# A nanobody against a Bacillus cereus adenylyltransferase

The target is a probable nicotinate-nucleotide adenylyltransferase from Bacillus cereus, a member of an enzyme family that helps make NAD. Its binding site is a cleft with hydrophobic strands for a floor, bordered by helices and loops rich in aromatic and basic residues.

Target sequence: MRKIGIIGGTFDPPHYGHLLIANEVYHALNLEEVWFLPNQIPPHKQGRNITSVESRLQMLELATEAEEHFSICLEELSRKGPSYTYDTMLQLTKKYPDVQFHFIIGGDMVEYLPKWYNIEALLDLVTFVGVARPGYTLHTPYPITTVEIPEFAVSSSLLRERYKEKKTCKYLLPEKVQVYIERNGLYES

The binder is a nanobody (VHH), numbered sequentially along its chain. Its CDR3 reaches into the cleft, while CDR1, CDR2 and the framework meet the rim.

Starting design: EVQLVESGGGVVQPGGSLRLSCAASGSLSSLSDLAWYRQAPGKQRELVALIEPDGTITSADSVKGRFTISRVNAKDTVYLQMNSLRPEDTALYYCYMYLEFDLFPLGYWGQGTLVTVSS

Folding the sequences together gives this model.
Amino acid sequence: MRKIGIIGGTFDPPHYGHLLIANEVYHALNLEEVWFLPNQIPPHKQGRNITSVESRLQMLELATEAEEHFSICLEELSRKGPSYTYDTMLQLTKKYPDVQFHFIIGGDMVEYLPKWYNIEALLDLVTFVGVARPGYTLHTPYPITTVEIPEFAVSSSLLRERYKEKKTCKYLLPEKVQVYIERNGLYES
Amino acid sequence: EVQLVESGGGVVQPGGSLRLSCAASGSLSSLSDLAWYRQAPGKQRELVALIEPDGTITSADSVKGRFTISRVNAKDTVYLQMNSLRPEDTALYYCYMYLEFDLFPLGYWGQGTLVTVSS
């Protein structure tokens, strides 16, 4: 069985927290690859300053291009509207029957696992990997693998706010992504 | 898993009022964005009103002044008060809940409740 990690998000923008998690889990679990799975932006956030799918894909490409073991999975973007994770993983497991998917989630999401659509069936499709700060234990009744990672408290929403306030984002996300954001006027309002 | 159940739809005369409710089968997170959408036959689904965790409200121009979204977290319920209804408000109305996580945000749709405005 090929072991492949899945890390999802809107990647709006992608940042070093995403790359750190992907790289740490890749090494800790001896994965073959990590696939970055961009989600659709939810319909209620579609407005004047919504980042296009094209822009998010370009930024994600720029963020991951230096790493041969990182790939972009377009499964959710090839469909209209938001997708439930169960539906996405059901399709991926059918397409790649020789793959054991390792589904990477933040420690802040572990308490929300019971709220996921069709979570019991999803547990049969993937191995969940919860990332935790060193010395912390993730508590859940569900079977998950824990990987400790260095703490990096950056989120896409934090970065969007910093760009709006014209604060520096240097060292929080890859330089090529920063250049792209600035050249395209993203997140200015 | 969360299920959102809308109610309060029905047939009403132009100029009338309806109040839509959306109840979650689990608890609503006080950190969620909550919205009402509508879809008329042959049209795309469109945002009607949004309420954010901090109480910020956004409404479509076509319903401003007539529709009011509200939330009561203690009841796990979001409401849409619809006044001065017009035939063009006829649509299937959907509740939507969204939790923004940096990894894998969670979004949920209700099944919808039909509103018909006709004489």

Every structure and binding effect described here comes from computation, and none has been measured. Each variant is built on and compared with the working design, the best one so far.

## CDR3 in the cleft

The first variant makes the mutation E100→Y in CDR3, replacing a glutamate that forms salt bridges with the target's K45 and R160. The predicted effect is negative, and the variant cannot be placed reliably on the target. Tyrosine can hydrogen-bond but is uncharged, so the likely cost is an uncompensated basic patch.

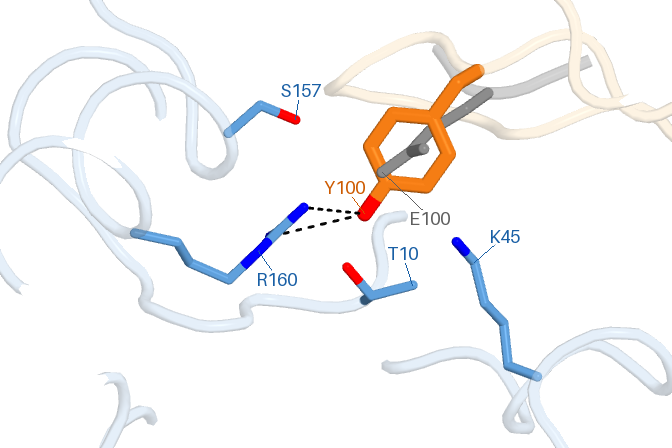
E100→Y near the target's K45 and R160, with the old side chain gray, the new one orange and target residues blue. Only one of the repeated predictions is pictured each time, with dashes for its possible hydrogen bonds; some don't hold up in repeat predictions, and the text doesn't count them.

D102→K reverses the charge of an aspartate that hydrogen-bonds to the target's H15, H18 and S156, including the S156 backbone, and lies against S155. Here too the predicted effect is negative, with no dependable pose. A compact carboxylate can accept hydrogen bonds from several directions, whereas lysine is a long donor that probably cannot satisfy this polar pocket.

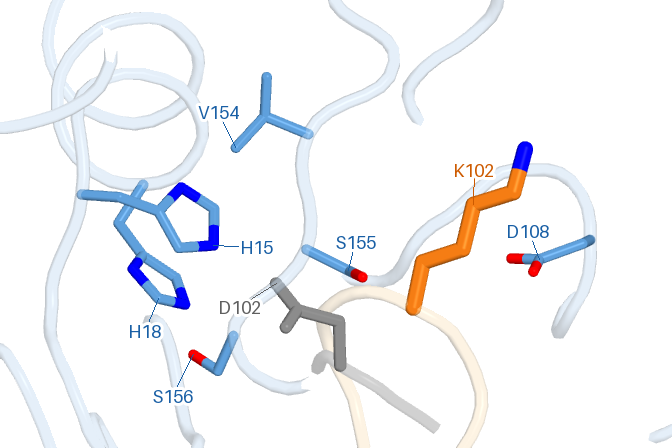
D102→K among the target's H15, H18, S155 and S156.

The next variant combines D33→H, L50→I and L103→R. In the working design, D33 hydrogen-bonds to the target's H44 and pairs with K45, L50 leans on H44, and L103 rests on the target's I7 and I105. Together the mutations have a negative predicted effect and leave the binding mode uncertain. Losing a salt bridge or burying a charge among isoleucines could each be responsible.

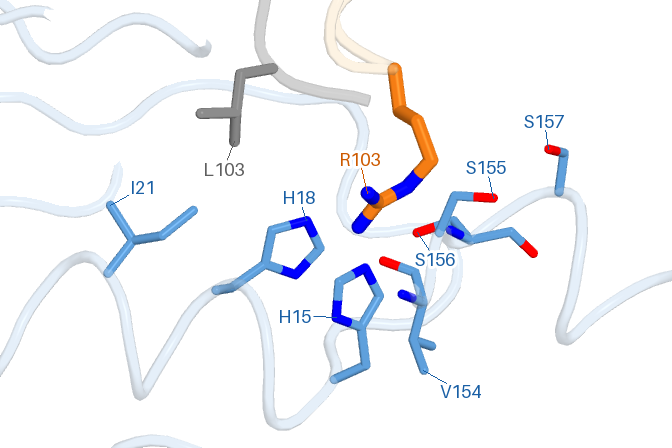
L103→R, overlaid on the working design's pose, near the target's H15, H18 and I21.

F101→L, D102→G and F104→D alter the tip of CDR3. F101 covers the target's D108, M109 and Y112, and D102 occupies the polar pocket. F104 sits among the target's I7, G8, L37, F103 and M109, with a backbone hydrogen bond to G8. The predicted effect is negative, and no convincing complex emerges. The variant removes both aromatic surface and a hydrogen-bonding side chain, and these costs cannot be separated.

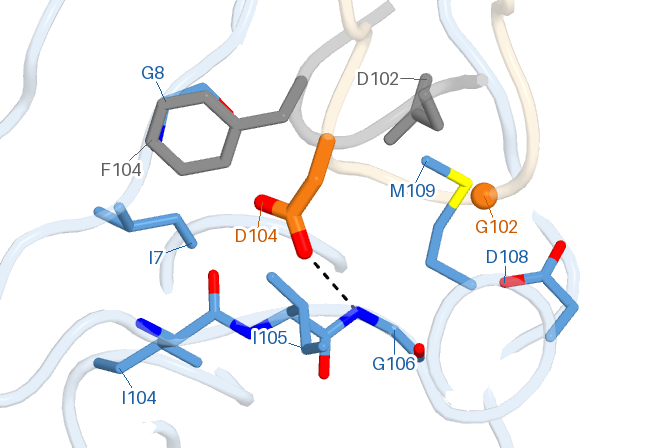
F104→D and D102→G near the target's I7, G8, I105 and M109.

Y98→F, D102→S and L103→H change, respectively, the residue lying along the target's P42, H44 and K45, the pocket aspartate, and the leucine on the cleft floor. Their joint predicted effect is negative, again without a trustworthy pose. Serine may be a poor substitute for a carboxylate, and histidine too polar for the floor, though neither is tested alone. The starting sequence remains the working design.

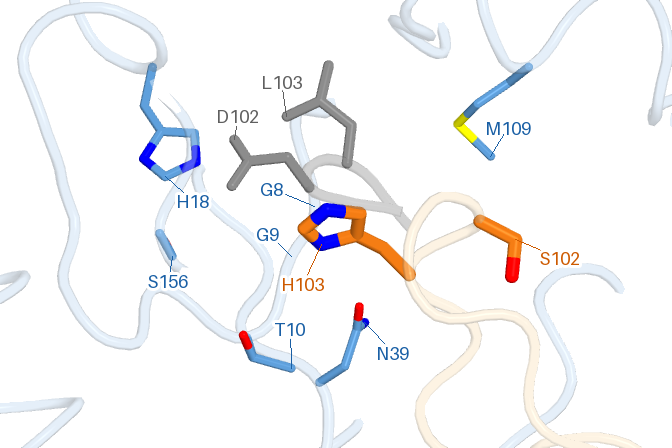
D102→S and L103→H, overlaid on the working design's pose, near the target's G8, H18 and S156.

## CDR1 and the return strand of CDR3

In CDR1, S29→L enlarges a serine that only grazes the target's Y112. The predicted effect is neutral, and the mutation is not kept. L29 finds no lasting partner, while the binder's L28 takes over from L99 against Y112. Contacts seem to be exchanged with little net gain.

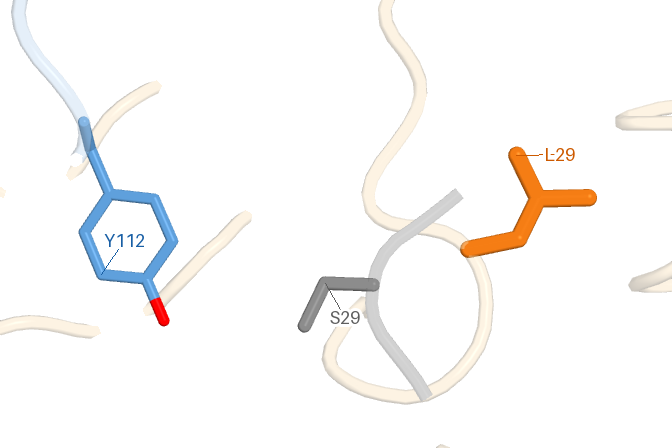
S29→L beside the target's Y112.

F104→R puts a long, charged side chain in place of the phenylalanine that lies against the target's I7, G8, L37, F103 and M109. The predicted effect is positive, and the variant becomes the working design. R104 forms a salt bridge with the target's E76 and a hydrogen bond with T85, while packing against F103, M109 and W116. The binder's L103 also reaches the target's I21. Arginine probably suits this pocket because its hydrocarbon stem lines the nonpolar wall and its charged tip finds polar partners.

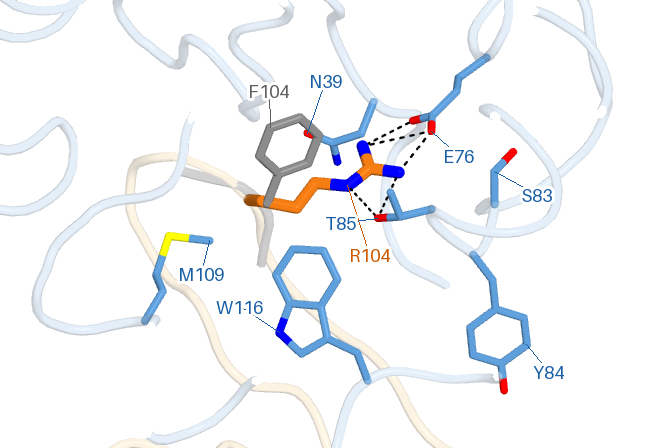
F104→R with the target's E76, T85, M109 and W116.

The binder's Y108 rests on the target's K115 and hydrogen-bonds to its backbone. Changing it with Y108→E has a neutral predicted effect, so tyrosine stays. The glutamate only brushes K115 and forms no salt bridge. An opposite charge nearby is no guarantee of pairing, especially where water can compete.

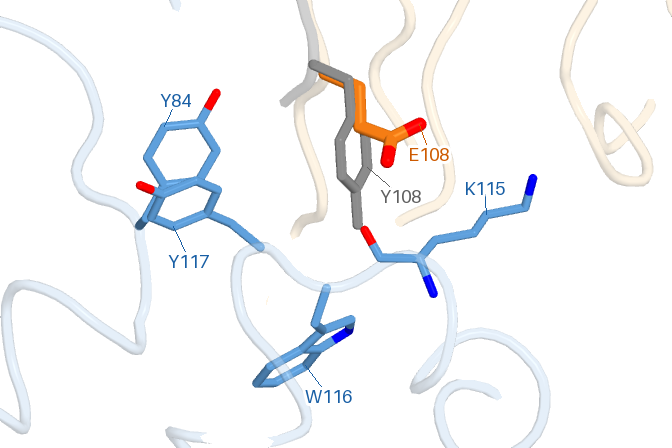
Y108→E near the target's K115 and W116.

G107→H adds a side chain where the binder has only a glancing contact with the target's Y84. The prediction is essentially unchanged, and glycine is retained. H107 does pack along the target's P82, S83 and Y84 and hydrogen-bonds to the S83 backbone. However, the binder's S29 loses its contact with Y112 and D102 its packing on H18, which may cancel the gain.

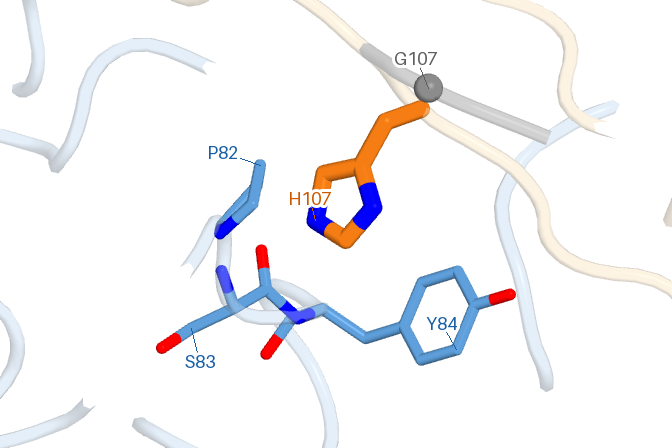
G107→H along the target's P82, S83 and Y84.

## The rim and the pocket below it

One variant brings together S27→Y, Y96→G and L103→R. The backbone of S27 hydrogen-bonds to the target's K115, Y96 lies on P43 and H44, and L103 contacts I7, I21 and I105. The predicted effect is strongly negative, and the complex has no well-defined pose. Removing a ring at the rim and charging a hydrophobic position are both plausible causes.

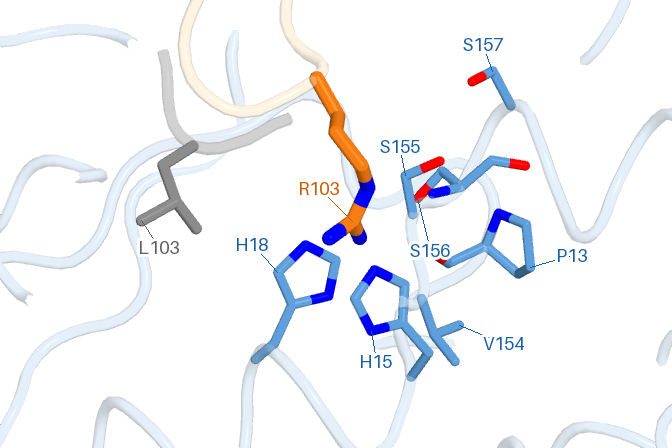
L103→R, overlaid on the working design's pose, near the target's H15, H18 and V154.

T58→S trims a methyl group from a CDR2 residue with no persistent target contact. Its predicted effect is neutral, and it is not carried forward. S58 merely skims the target's R48, as befits a position at the margin of the interface.

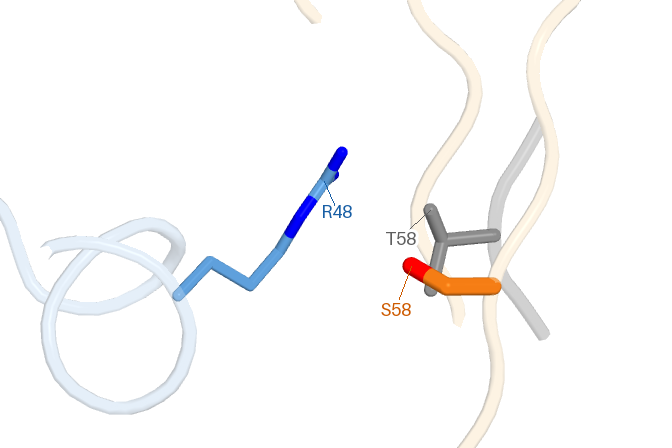
T58→S near the target's R48.

S27→R, E52→K and R104→Y come as a set. S27 supplies the backbone hydrogen bond to the target's K115, E52 pairs with R48, and R104 engages E76 and T85. For this set the predicted effect is negative. R27 scarcely reaches K115, and K52 has no stable contact. Y104 fills the pocket and hydrogen-bonds to E76 and T85, but cannot form the salt bridge. That loss may matter, as may the new positive charges near the target's K115 and R48.

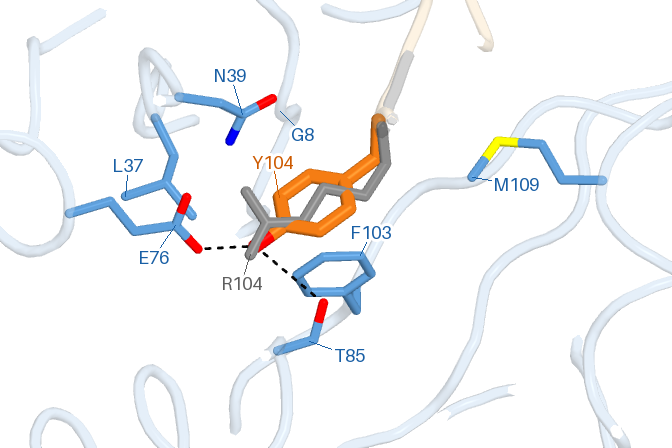
R104→Y among the target's N39, E76, T85 and F103.

Y98→L removes the aromatic ring that lies along the target's P42, H44 and K45. The predicted effect is neutral, so the working design stands. Leucine still touches P42 and H44, and the binder's L47 moves against H44, although E100 loses its salt bridge to R160. Position 98 apparently can do without a ring.

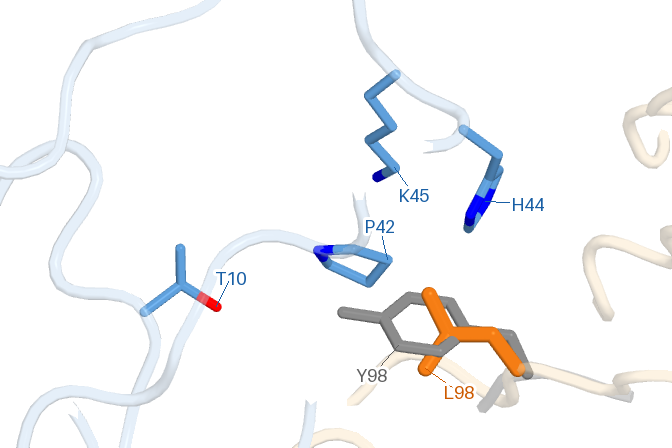
Y98→L beside the target's P42, H44 and K45.

Nearby, Y96→K replaces the tyrosine that rests on the target's P43 and H44. This single mutation has a large negative predicted effect, and no reliable pose is found. A flexible, charged chain probably cannot reproduce the ring's packing, and it adds positive charge near an already basic stretch of the target.

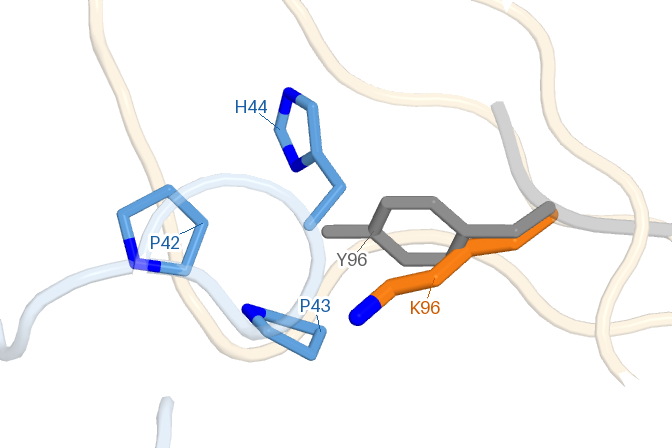
Y96→K, overlaid on the working design's pose, near the target's P42, P43 and H44.

## CDR2 and the residues around H44

E52→F exchanges the glutamate paired with the target's R48 for an aromatic residue. The predicted effect is positive, and F52 joins R104 in the working design. The ring packs against R48, while the binder's D54 takes up the salt bridge. Elsewhere, V2 and L106 gain contact with the target's Y112 as S27 and S29 lose their holds. The likely advantage is that R48 now has both a ring to lie against and an acidic partner.

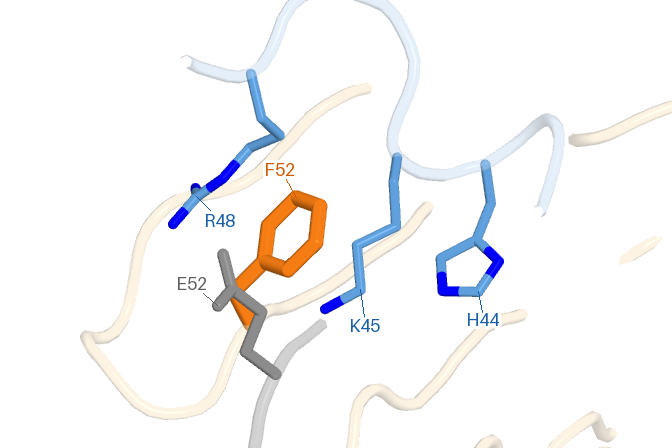
E52→F near the target's H44, K45 and R48.

L50→P, Y98→H and Y108→L touch both sides of the interface. L50 contacts the target's H44, Y98 contacts P42, H44 and K45, and Y108 contacts Y112 and K115. The combination has a positive predicted effect, and all three mutations are carried forward. P50 is almost clear of H44, H98 retains H44 and K45, and L108 retains K115. The binder's L47, F52 and Y96 gain packing on H44, though E100 lets go of R160. Smaller side chains may allow a closer fit around H44, but no single mutation can be credited.

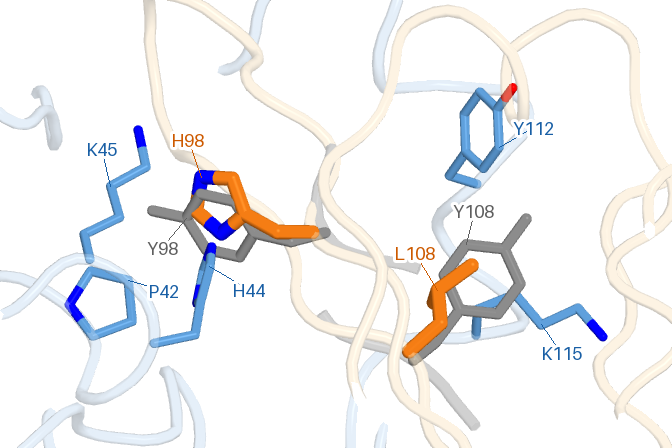
Y98→H and Y108→L with the target's H44, K45, Y112 and K115.

D54→T, Y96→F and L103→Y replace the acidic partner of the target's R48, a tyrosine on H44, and the leucine against I7, I21 and I105. The predicted effect is strongly negative, and the variant is set aside. T54 loses R48, while F96 still packs on H44. Y103 keeps I7 and I21 but trades I105 for G17 and H18. The missing salt bridge and extra bulk on the cleft floor are possible causes, though the contacts alone do not explain so large a drop.

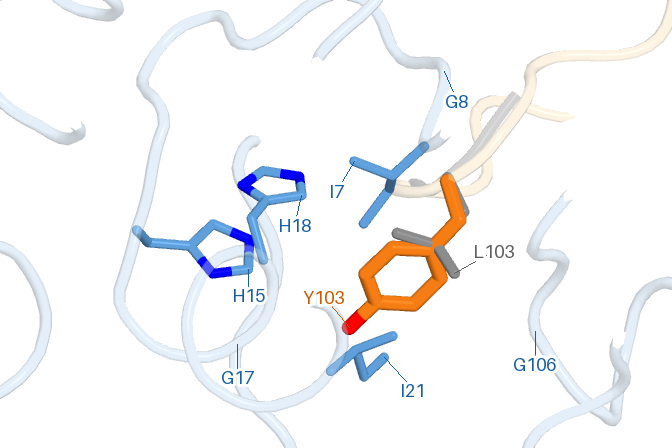
L103→Y among the target's I7, G17, H18 and I21.

## What the target wants from a binder

The best design overall carries L50→P, E52→F, Y98→H, F104→R and Y108→L. It is predicted to bind far better than the starting design, with a confidently modelled interface.

Final design: EVQLVESGGGVVQPGGSLRLSCAASGSLSSLSDLAWYRQAPGKQRELVAPIFPDGTITSADSVKGRFTISRVNAKDTVYLQMNSLRPEDTALYYCYMHLEFDLRPLGLWGQGTLVTVSS

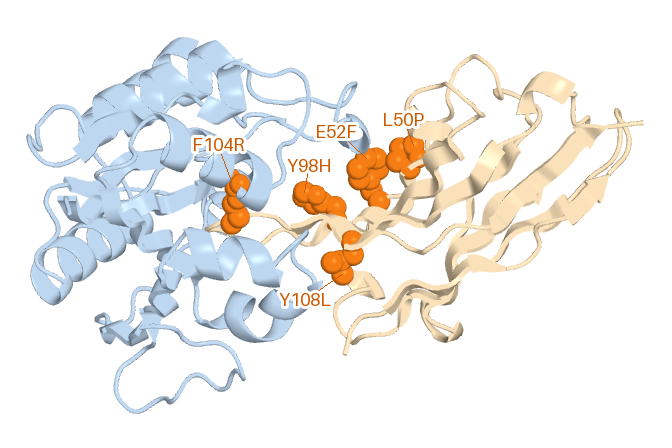
The whole final complex, with the target pale blue, the binder pale orange and side chains that differ from the start as orange spheres.

Within the cleft, the predictions favor acidic residues at binder positions 100, facing the target's K45, and 102, facing H15, H18 and S156. They favor arginine at 104, where it reaches the target's E76 and T85 past a nonpolar wall. The binder's F101 and L106 cover the target's M109 and Y112, and L103 fits the isoleucine floor. Every variant that replaces L103 with a polar or bulkier residue has a negative predicted effect, although each carries other mutations too.

At the rim, the predictions favor surrounding the target's H44 with the binder's D33, L47, F52, Y96 and H98, and meeting R48 with an aromatic ring at 52 and an acid at 54. Positions 98 and 108 accept smaller side chains, while the mutations tried at 29, 58 and 107 make little difference. The clearest things to avoid, on these predictions, are losing the acid at 100, reversing the charge at 102, and replacing the ring at 96 with lysine.